Engineer: The site on ribosomal silencing factor RsfS mixes charged side chains with aromatic and aliphatic ones. How does an antibody Fv cover the greasy parts without stranding the charges?

The target is: MNQDTPTAAIARRIVEILEEHKGEDILFLDVSEQVDFTDYFIIVSATSDRMIQALADAVQDKIRDEFKLHSKLQGVSGGGWTLIDLGDIVVHIFSPERREFYDLESLWKEAKTLLRIQ

The starting Fv is: VH: EVQLVQSGAEVKKPGESLKISCKGSGYTFTSGAFGWVRQMPGKGLEWMGIIFDDGSDTRYSPSFQGQVTISADKSITTAYLQWSSLKASDTAMYYCARSDRGIPLAYWGQGTLVTVSS VL: DIVMTQTPLSSPVTLGQPASISCRSSQSNVANRLHARISWLQQRPGQPPRLLIYDASPRASGVPDRFSGSGAGTDFTLKISRVEAEDVGVYYCMQSEELPYTFGGGTKVEIK

Structure prediction before any mutation:
Amino acid sequence: MNQDTPTAAIARRIVEILEEHKGEDILFLDVSEQVDFTDYFIIVSATSDRMIQALADAVQDKIRDEFKLHSKLQGVSGGGWTLIDLGDIVVHIFSPERREFYDLESLWKEAKTLLRIQ
Amino acid sequence: EVQLVQSGAEVKKPGESLKISCKGSGYTFTSGAFGWVRQMPGKGLEWMGIIFDDGSDTRYSPSFQGQVTISADKSITTAYLQWSSLKASDTAMYYCARSDRGIPLAYWGQGTLVTVSS
Amino acid sequence: DIVMTQTPLSSPVTLGQPASISCRSSQSNVANRLHARISWLQQRPGQPPRLLIYDASPRASGVPDRFSGSGAGTDFTLKISRVEAEDVGVYYCMQSEELPYTFGGGTKVEIK
């Protein structure tokens, strides 16, 4: 995959933001060969609902400020999972328990792992 | 092997309370969930709600919110479905189902027939 | 809530012939944009439901390979390549992309 695309640079910046704000177990996937509606998934764990909100806010604010990109929050009602939809990048923020329950990593096991930060 | 064994059939009158149970065995995964599904006579399946293993987190379909209570006793791996005041329209088959890692409603109980008539 | 629409409502099939069941979700971008969390269930007469297919195509343990699932976007299909007598029953699709989980209305497969 072309690692110097503008989208890849934004995705790498999102990973940095998540790490800076204490996101755990960050997984950065290239899904462009598996689906046709996005290029990258980023999956991260957060230890509380407040941390999930804090990570989501940090990503949205910084990406808007730095790249002028607006995003939508979506997800399963009732906490433990928030999704940031940036079009070509989708960020999944989970509690550890919901990350195990939904197991998106197995769903996308054929995708190329670009980075893993534990 | 995973097994879900439900409590036996019930014949009740309108206004009575009822609590039915679903005991799970044969699994060690502790980030799963029990779900309840209603099937009215001659009709399809209706998802009622779910209770997650990770600490009494319970979610309901909007159609069933306030109509039933879903609970669990983790020490005996048992989920419960209860009504405070049954109606004739509650006559149905009730299934419990267990979600495995990433696989929703992977295992099903045998069903509990509840008949409510005056 | 995501609405799941199944067709046909009834599928009478000659023994040994194929059957095909369709399921359409009301929210194409949610179900397909994030992941394809579509399951297929079989309910034989007088029995509880049984999981056949999860995540659109993988078969659950013990499910014969004459059952296959496929689909993307809003449109998903369950195929039975050669219907056997034991395949009589009602088949349901289900989305588990978001709560509340929702089922299709069911498709009755029967031998004609």

Analyst: Every structure and outcome here comes from computational prediction, and none has experimental confirmation. Binder residues are marked heavy or light and numbered sequentially along each chain, without an antibody numbering scheme.

Engineer: The first candidate has heavy R to H at position 101, with light L to Y at 34 and R to F at 37. How does it fare?

Analyst: It badly underperforms the start in silico. Originally, heavy R101 rests against target D103, light L34 grazes target H92, and light R37 hydrogen-bonds to the backbone of target Y102. Phenylalanine cannot donate that bond, but without a reliable pose this explanation is an inference.

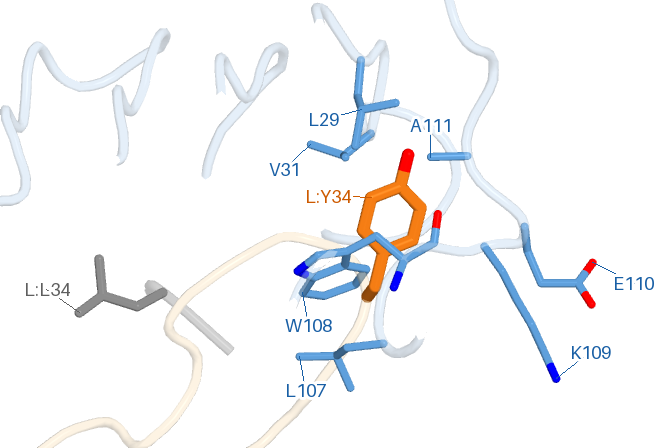
Light L to Y at 34 near target L107 and W108, with the old side chain gray, the new orange and the target blue. These views use one predicted model apiece and draw its polar contacts as dashes; the text goes by what most predictions agree on, which may be fewer bonds.

Engineer: What about heavy D to Q at 54 and R to F at 101, with light D to K at 55?

Analyst: That is predicted to weaken binding greatly. Heavy D54 forms a salt bridge with target R98, which neutral glutamine cannot retain, and light D55 lies against target L107. The new contacts are uncertain.

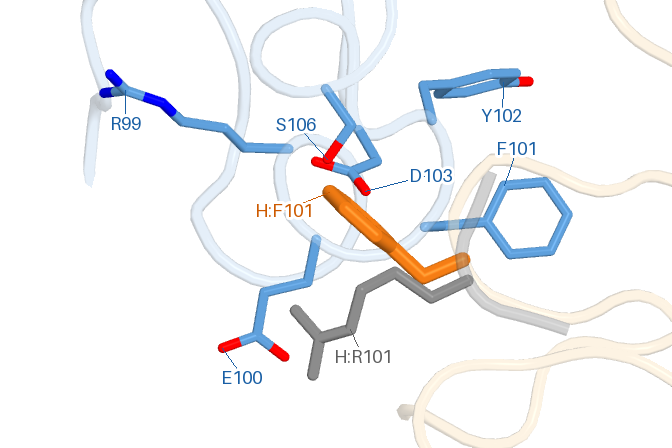
Heavy R to F at 101 near target E100 and D103.

Engineer: And heavy S to N at 31, R to N at 101 and G to F at 102?

Analyst: They are predicted to be harmful. Heavy S31 hydrogen-bonds to target E100, and heavy G102 pairs backbone to backbone with target F101. No dependable pose emerges, but replacing glycine may obstruct that close approach.

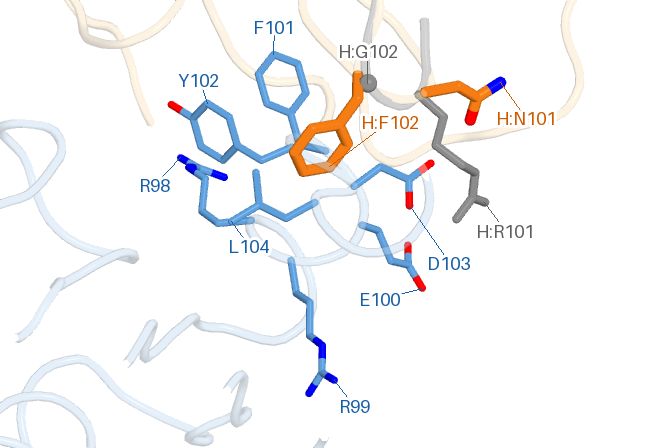
Heavy G to F at 102 and R to N at 101 near target F101 and D103.

Engineer: Take heavy R to Y at 101, with light N to V at 32 and L to F at 34.

Analyst: This underperforms severely in silico, so the start remains the running best. The substitutions alter residues touching target D103, F37 and H92, respectively. The rings may fit poorly, though their placement is unresolved.

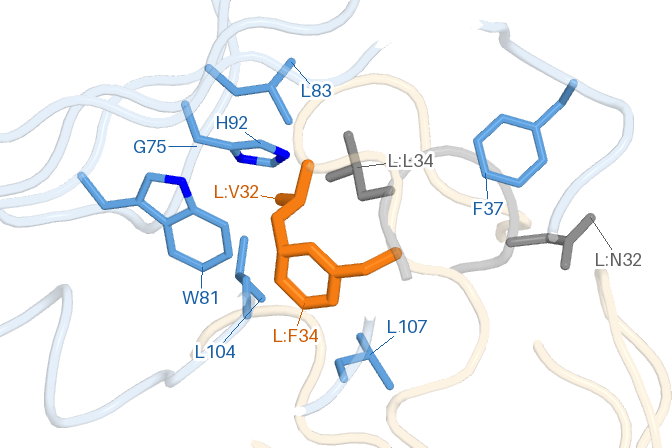
Light L to F at 34 and N to V at 32 near target F37 and H92.

Engineer: How about heavy S to G at 31, with light N to L at 32 and E to T at 97?

Analyst: These are predicted to strengthen binding greatly, and all carry forward. Heavy G31 gives up the hydrogen bond to target E100, light L32 loses steady contact with target F37, and light 97 has no stable contact in either form. Elsewhere, light L99 settles against target S77. These contacts do not readily explain so large a gain.

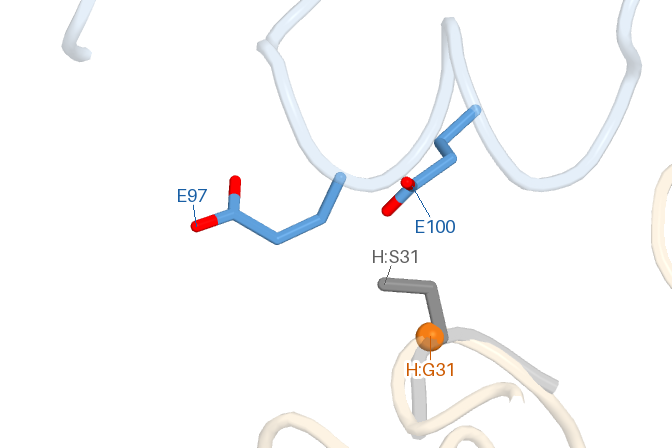
Heavy S to G at 31 near target E97 and E100.

Engineer: Next is heavy G to S at 31, with light N to D at 29 and H to V at 35.

Analyst: It outperforms the running best in silico and replaces it. Heavy S31 regains its hydrogen bond to target E100 and touches target E97. Light V35 covers target L107 and W108 as histidine does, while light 29 still lacks a steady partner. The restored bond or valine's greasier surface could contribute, but neither is isolated.

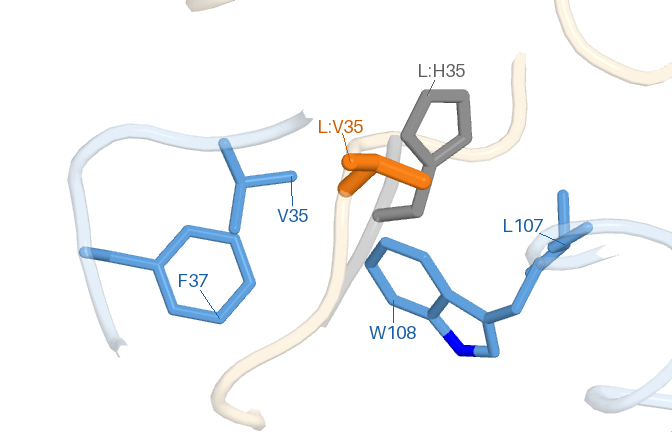
Light H to V at 35 near target L107 and W108.

Engineer: What of heavy S to G at 31 and S to R at 99, with light R to N at 37?

Analyst: The set is predicted to be very harmful, and its pose is unreliable. Arginine may crowd target F101 where heavy S99 sits, and asparagine may fall short of the target Y102 backbone. Heavy G31 also occurs in an improved candidate, making it a weaker suspect.

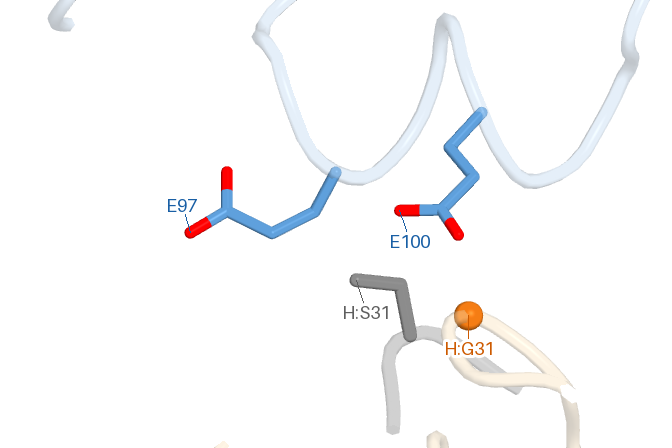
Heavy S to G at 31 beside target E97 and E100.

Engineer: Consider heavy G to Y at 32 and R to K at 101, with light R to S at 33.

Analyst: Predicted binding weakens sharply. Serine cannot keep light R33's salt bridge to target D85, and tyrosine adds bulk where heavy G32 brushes target F101. Lysine preserves the charge beside target E100 and D103, but the new geometry is unclear.

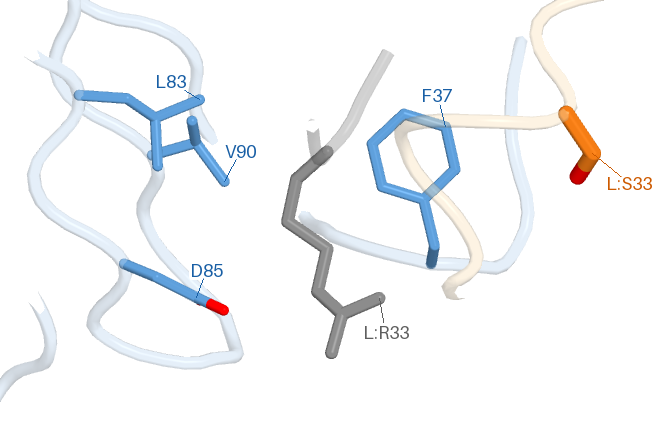
Light R to S at 33 near target F37 and D85.

Engineer: And heavy A to G at 33 and D to E at 100, with light R to I at 33?

Analyst: This is predicted to be helpful and becomes the running best. Light I33 trades the salt bridge for packing against target F37, L83, D85 and V90, a largely hydrophobic patch. Heavy G33 eases off target F101, which heavy 100 only skims before and after. Heavy I50 now meets that ring, and heavy R59 bonds to the backbone of target S77 and G79. Some contacts lapse, including heavy R101 with target D103. No single substitution can take the credit.

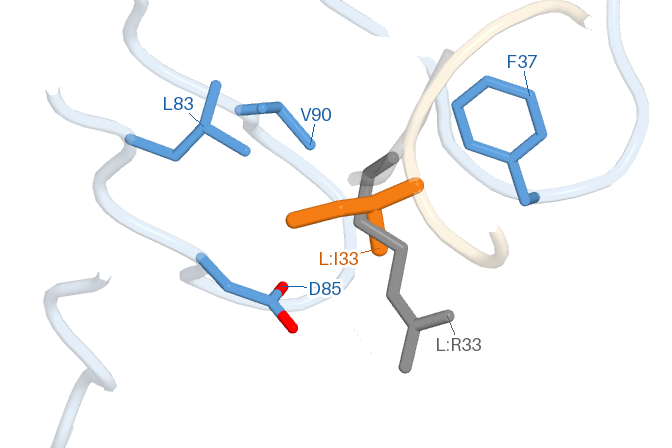
Light R to I at 33 near target F37, L83, D85 and V90.

Engineer: What happens with heavy S to A at 31, plus light I to R at 33 and A to L at 36?

Analyst: They are predicted to be harmless, leaving the running best in place. Heavy A31 touches target E100 without the hydrogen bond. Light R33 recovers the salt bridge to target D85 and bonds to the backbone of target F37 and G87, while light 36 stays unengaged. Gains and losses may cancel.

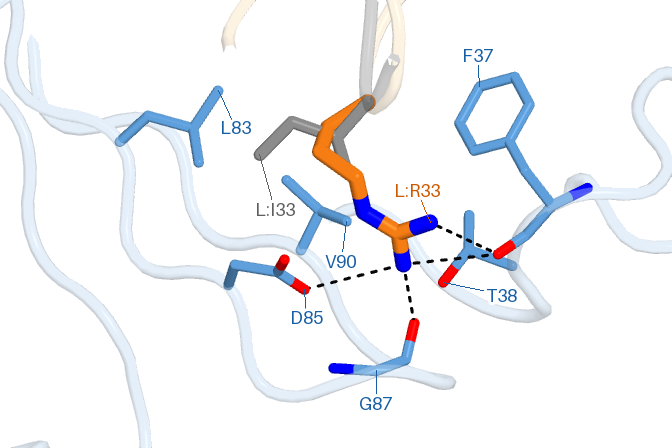
Light I to R at 33 near target F37, D85 and G87.

Engineer: Now heavy F to A at 29 and G to L at 33, with light I to L at 33?

Analyst: In silico it underperforms by a wide margin, with no trustworthy pose. Alanine removes the ring lying against target E100, heavy L33 may crowd target F101, and light L33 changes the branching beside target F37.

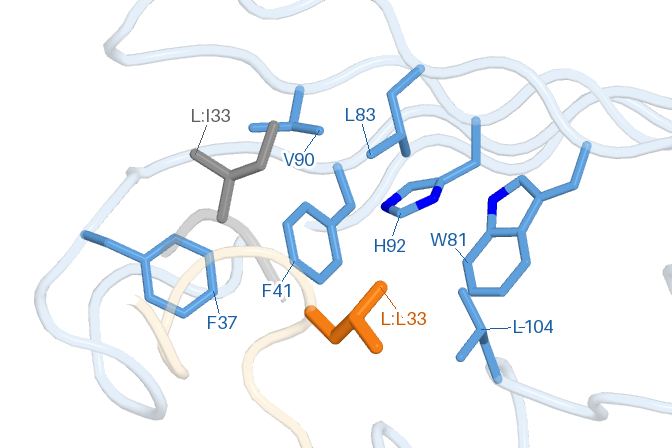
Light I to L at 33 near target F37, L83 and V90.

Engineer: Suppose heavy F to D at 52 and R to L at 59, with light V to L at 35.

Analyst: Binding is predicted to weaken drastically. Heavy F52's ring against target R98 and F101 disappears, as does heavy R59's means of bonding to the target backbone. Light 35 grows beside target F37 and W108. Where the replacements settle is unknown.

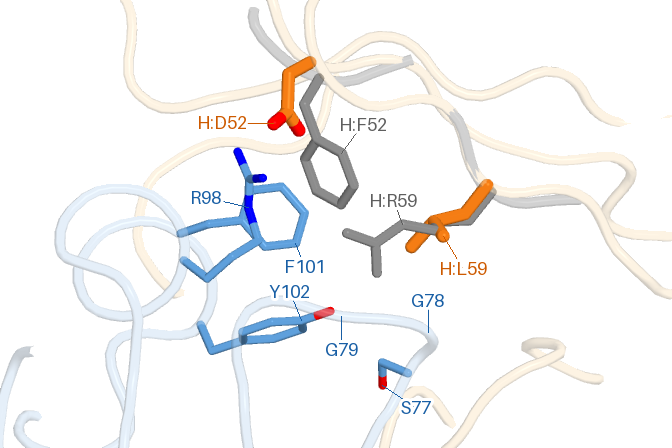
Heavy R to L at 59 and F to D at 52 near target S77, R98 and F101.

Engineer: How do heavy F to Y at 29, S to M at 31 and F to Y at 52 compare?

Analyst: Together they are predicted to be highly harmful. Methionine lacks the hydroxyl that bonds to target E100, while the tyrosines add hydroxyls to rings touching target E100, R98 and F101. Crowding is plausible, but the pose is too uncertain to tell.

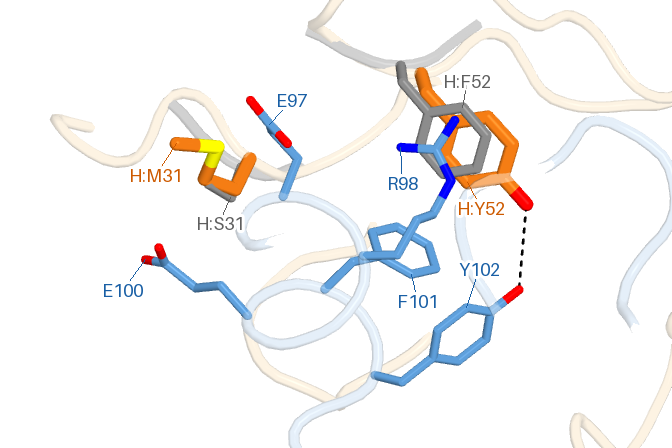
Heavy F to Y at 52 and S to M at 31 near target R98, E100 and F101.

Engineer: And heavy D to A at 54, with light L to F at 32 and V to A at 35?

Analyst: This markedly underperforms in silico. The alanines presumably forfeit a salt bridge to target R98 and packing against target F37 and W108. Light L32 only grazes target F37, and its replacement cannot be placed reliably.

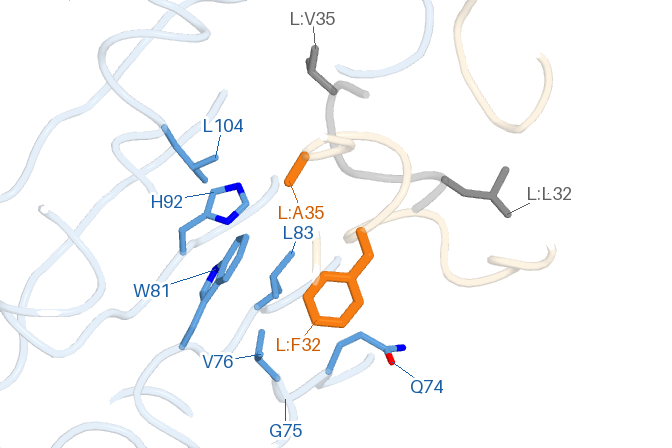
Light V to A at 35 and L to F at 32 near target V76, W81 and L83.

Engineer: What about heavy D to P at 57, S to N at 99 and G to A at 102?

Analyst: The prediction is much weaker binding, with unresolved geometry. Proline removes heavy D57's salt bridge to target R98, and the others enlarge small residues meeting target F101, possibly disturbing the backbone hydrogen bond there.

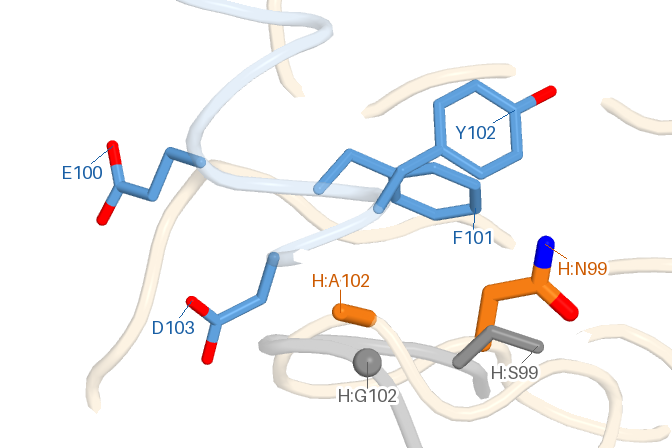
Heavy G to A at 102 and S to N at 99 near target F101 and Y102.

Engineer: Take heavy G to F at 32, with light L to T at 34 and L to Q at 99.

Analyst: These are predicted to be strongly harmful. In the running best, light L34 nestles against target W81 and L83, and light L99 against target S77. Polar replacements may pack less well, and heavy F32 may crowd target F101, though no firm pose confirms either.

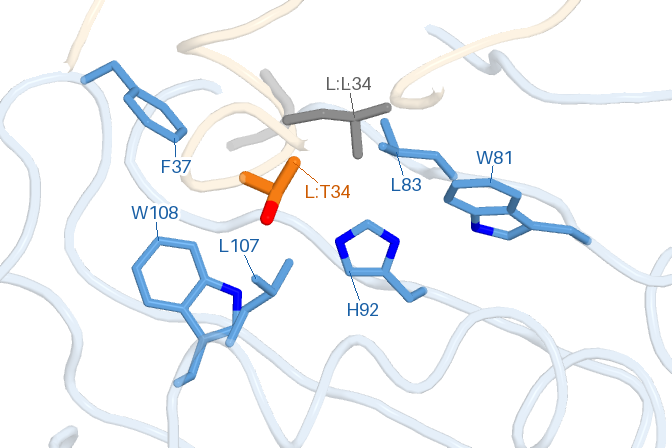
Light L to T at 34 near target W81 and L83.

Engineer: Which design leads overall?

Analyst: The ninth candidate, which builds on the fifth and sixth, far outperforms the start in silico. It carries heavy G33 and E100, with light D29, L32, I33, V35 and T97.

Its sequence is: VH: EVQLVQSGAEVKKPGESLKISCKGSGYTFTSGGFGWVRQMPGKGLEWMGIIFDDGSDTRYSPSFQGQVTISADKSITTAYLQWSSLKASDTAMYYCARSERGIPLAYWGQGTLVTVSS VL: DIVMTQTPLSSPVTLGQPASISCRSSQSDVALILVARISWLQQRPGQPPRLLIYDASPRASGVPDRFSGSGAGTDFTLKISRVEAEDVGVYYCMQSTELPYTFGGGTKVEIK

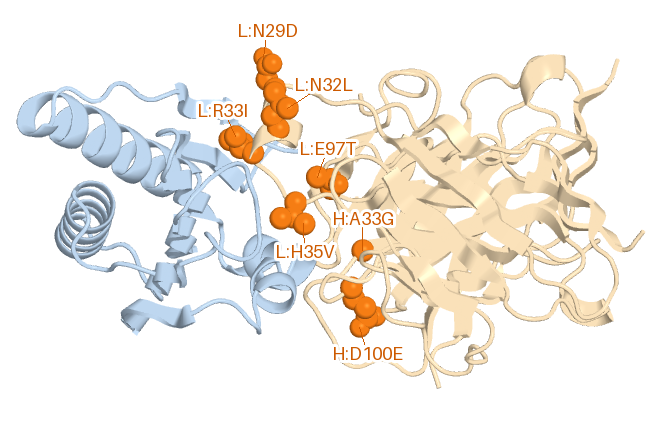
The final complex, with the target pale blue, the binder pale orange and side chains differing from the start as orange spheres.

Engineer: So what does this target want from a binder?

Analyst: The predictions favor surrounding target F101 with hydrophobic heavy I50 and F52 and small heavy S99 and G102. They favor acidic heavy D54 and D57 for target R98, heavy F29 and S31 against target E100, and arginines at heavy 59 and light 37 to reach the target backbone.

Aliphatic light I33, L34 and V35 cover the patch around target F37, W81, L83 and W108, although arginine also appears workable at light 33. Light L99 holds target S77.

Because the substitutions come in groups, individual preferences remain inferences. The predictions argue against adding bulk at heavy 32, 33, 99 or 102, removing the partners of target R98, or trimming the light chain's hydrophobic cover. Replacing heavy R101 also warrants caution, since every candidate that does so underperforms in silico.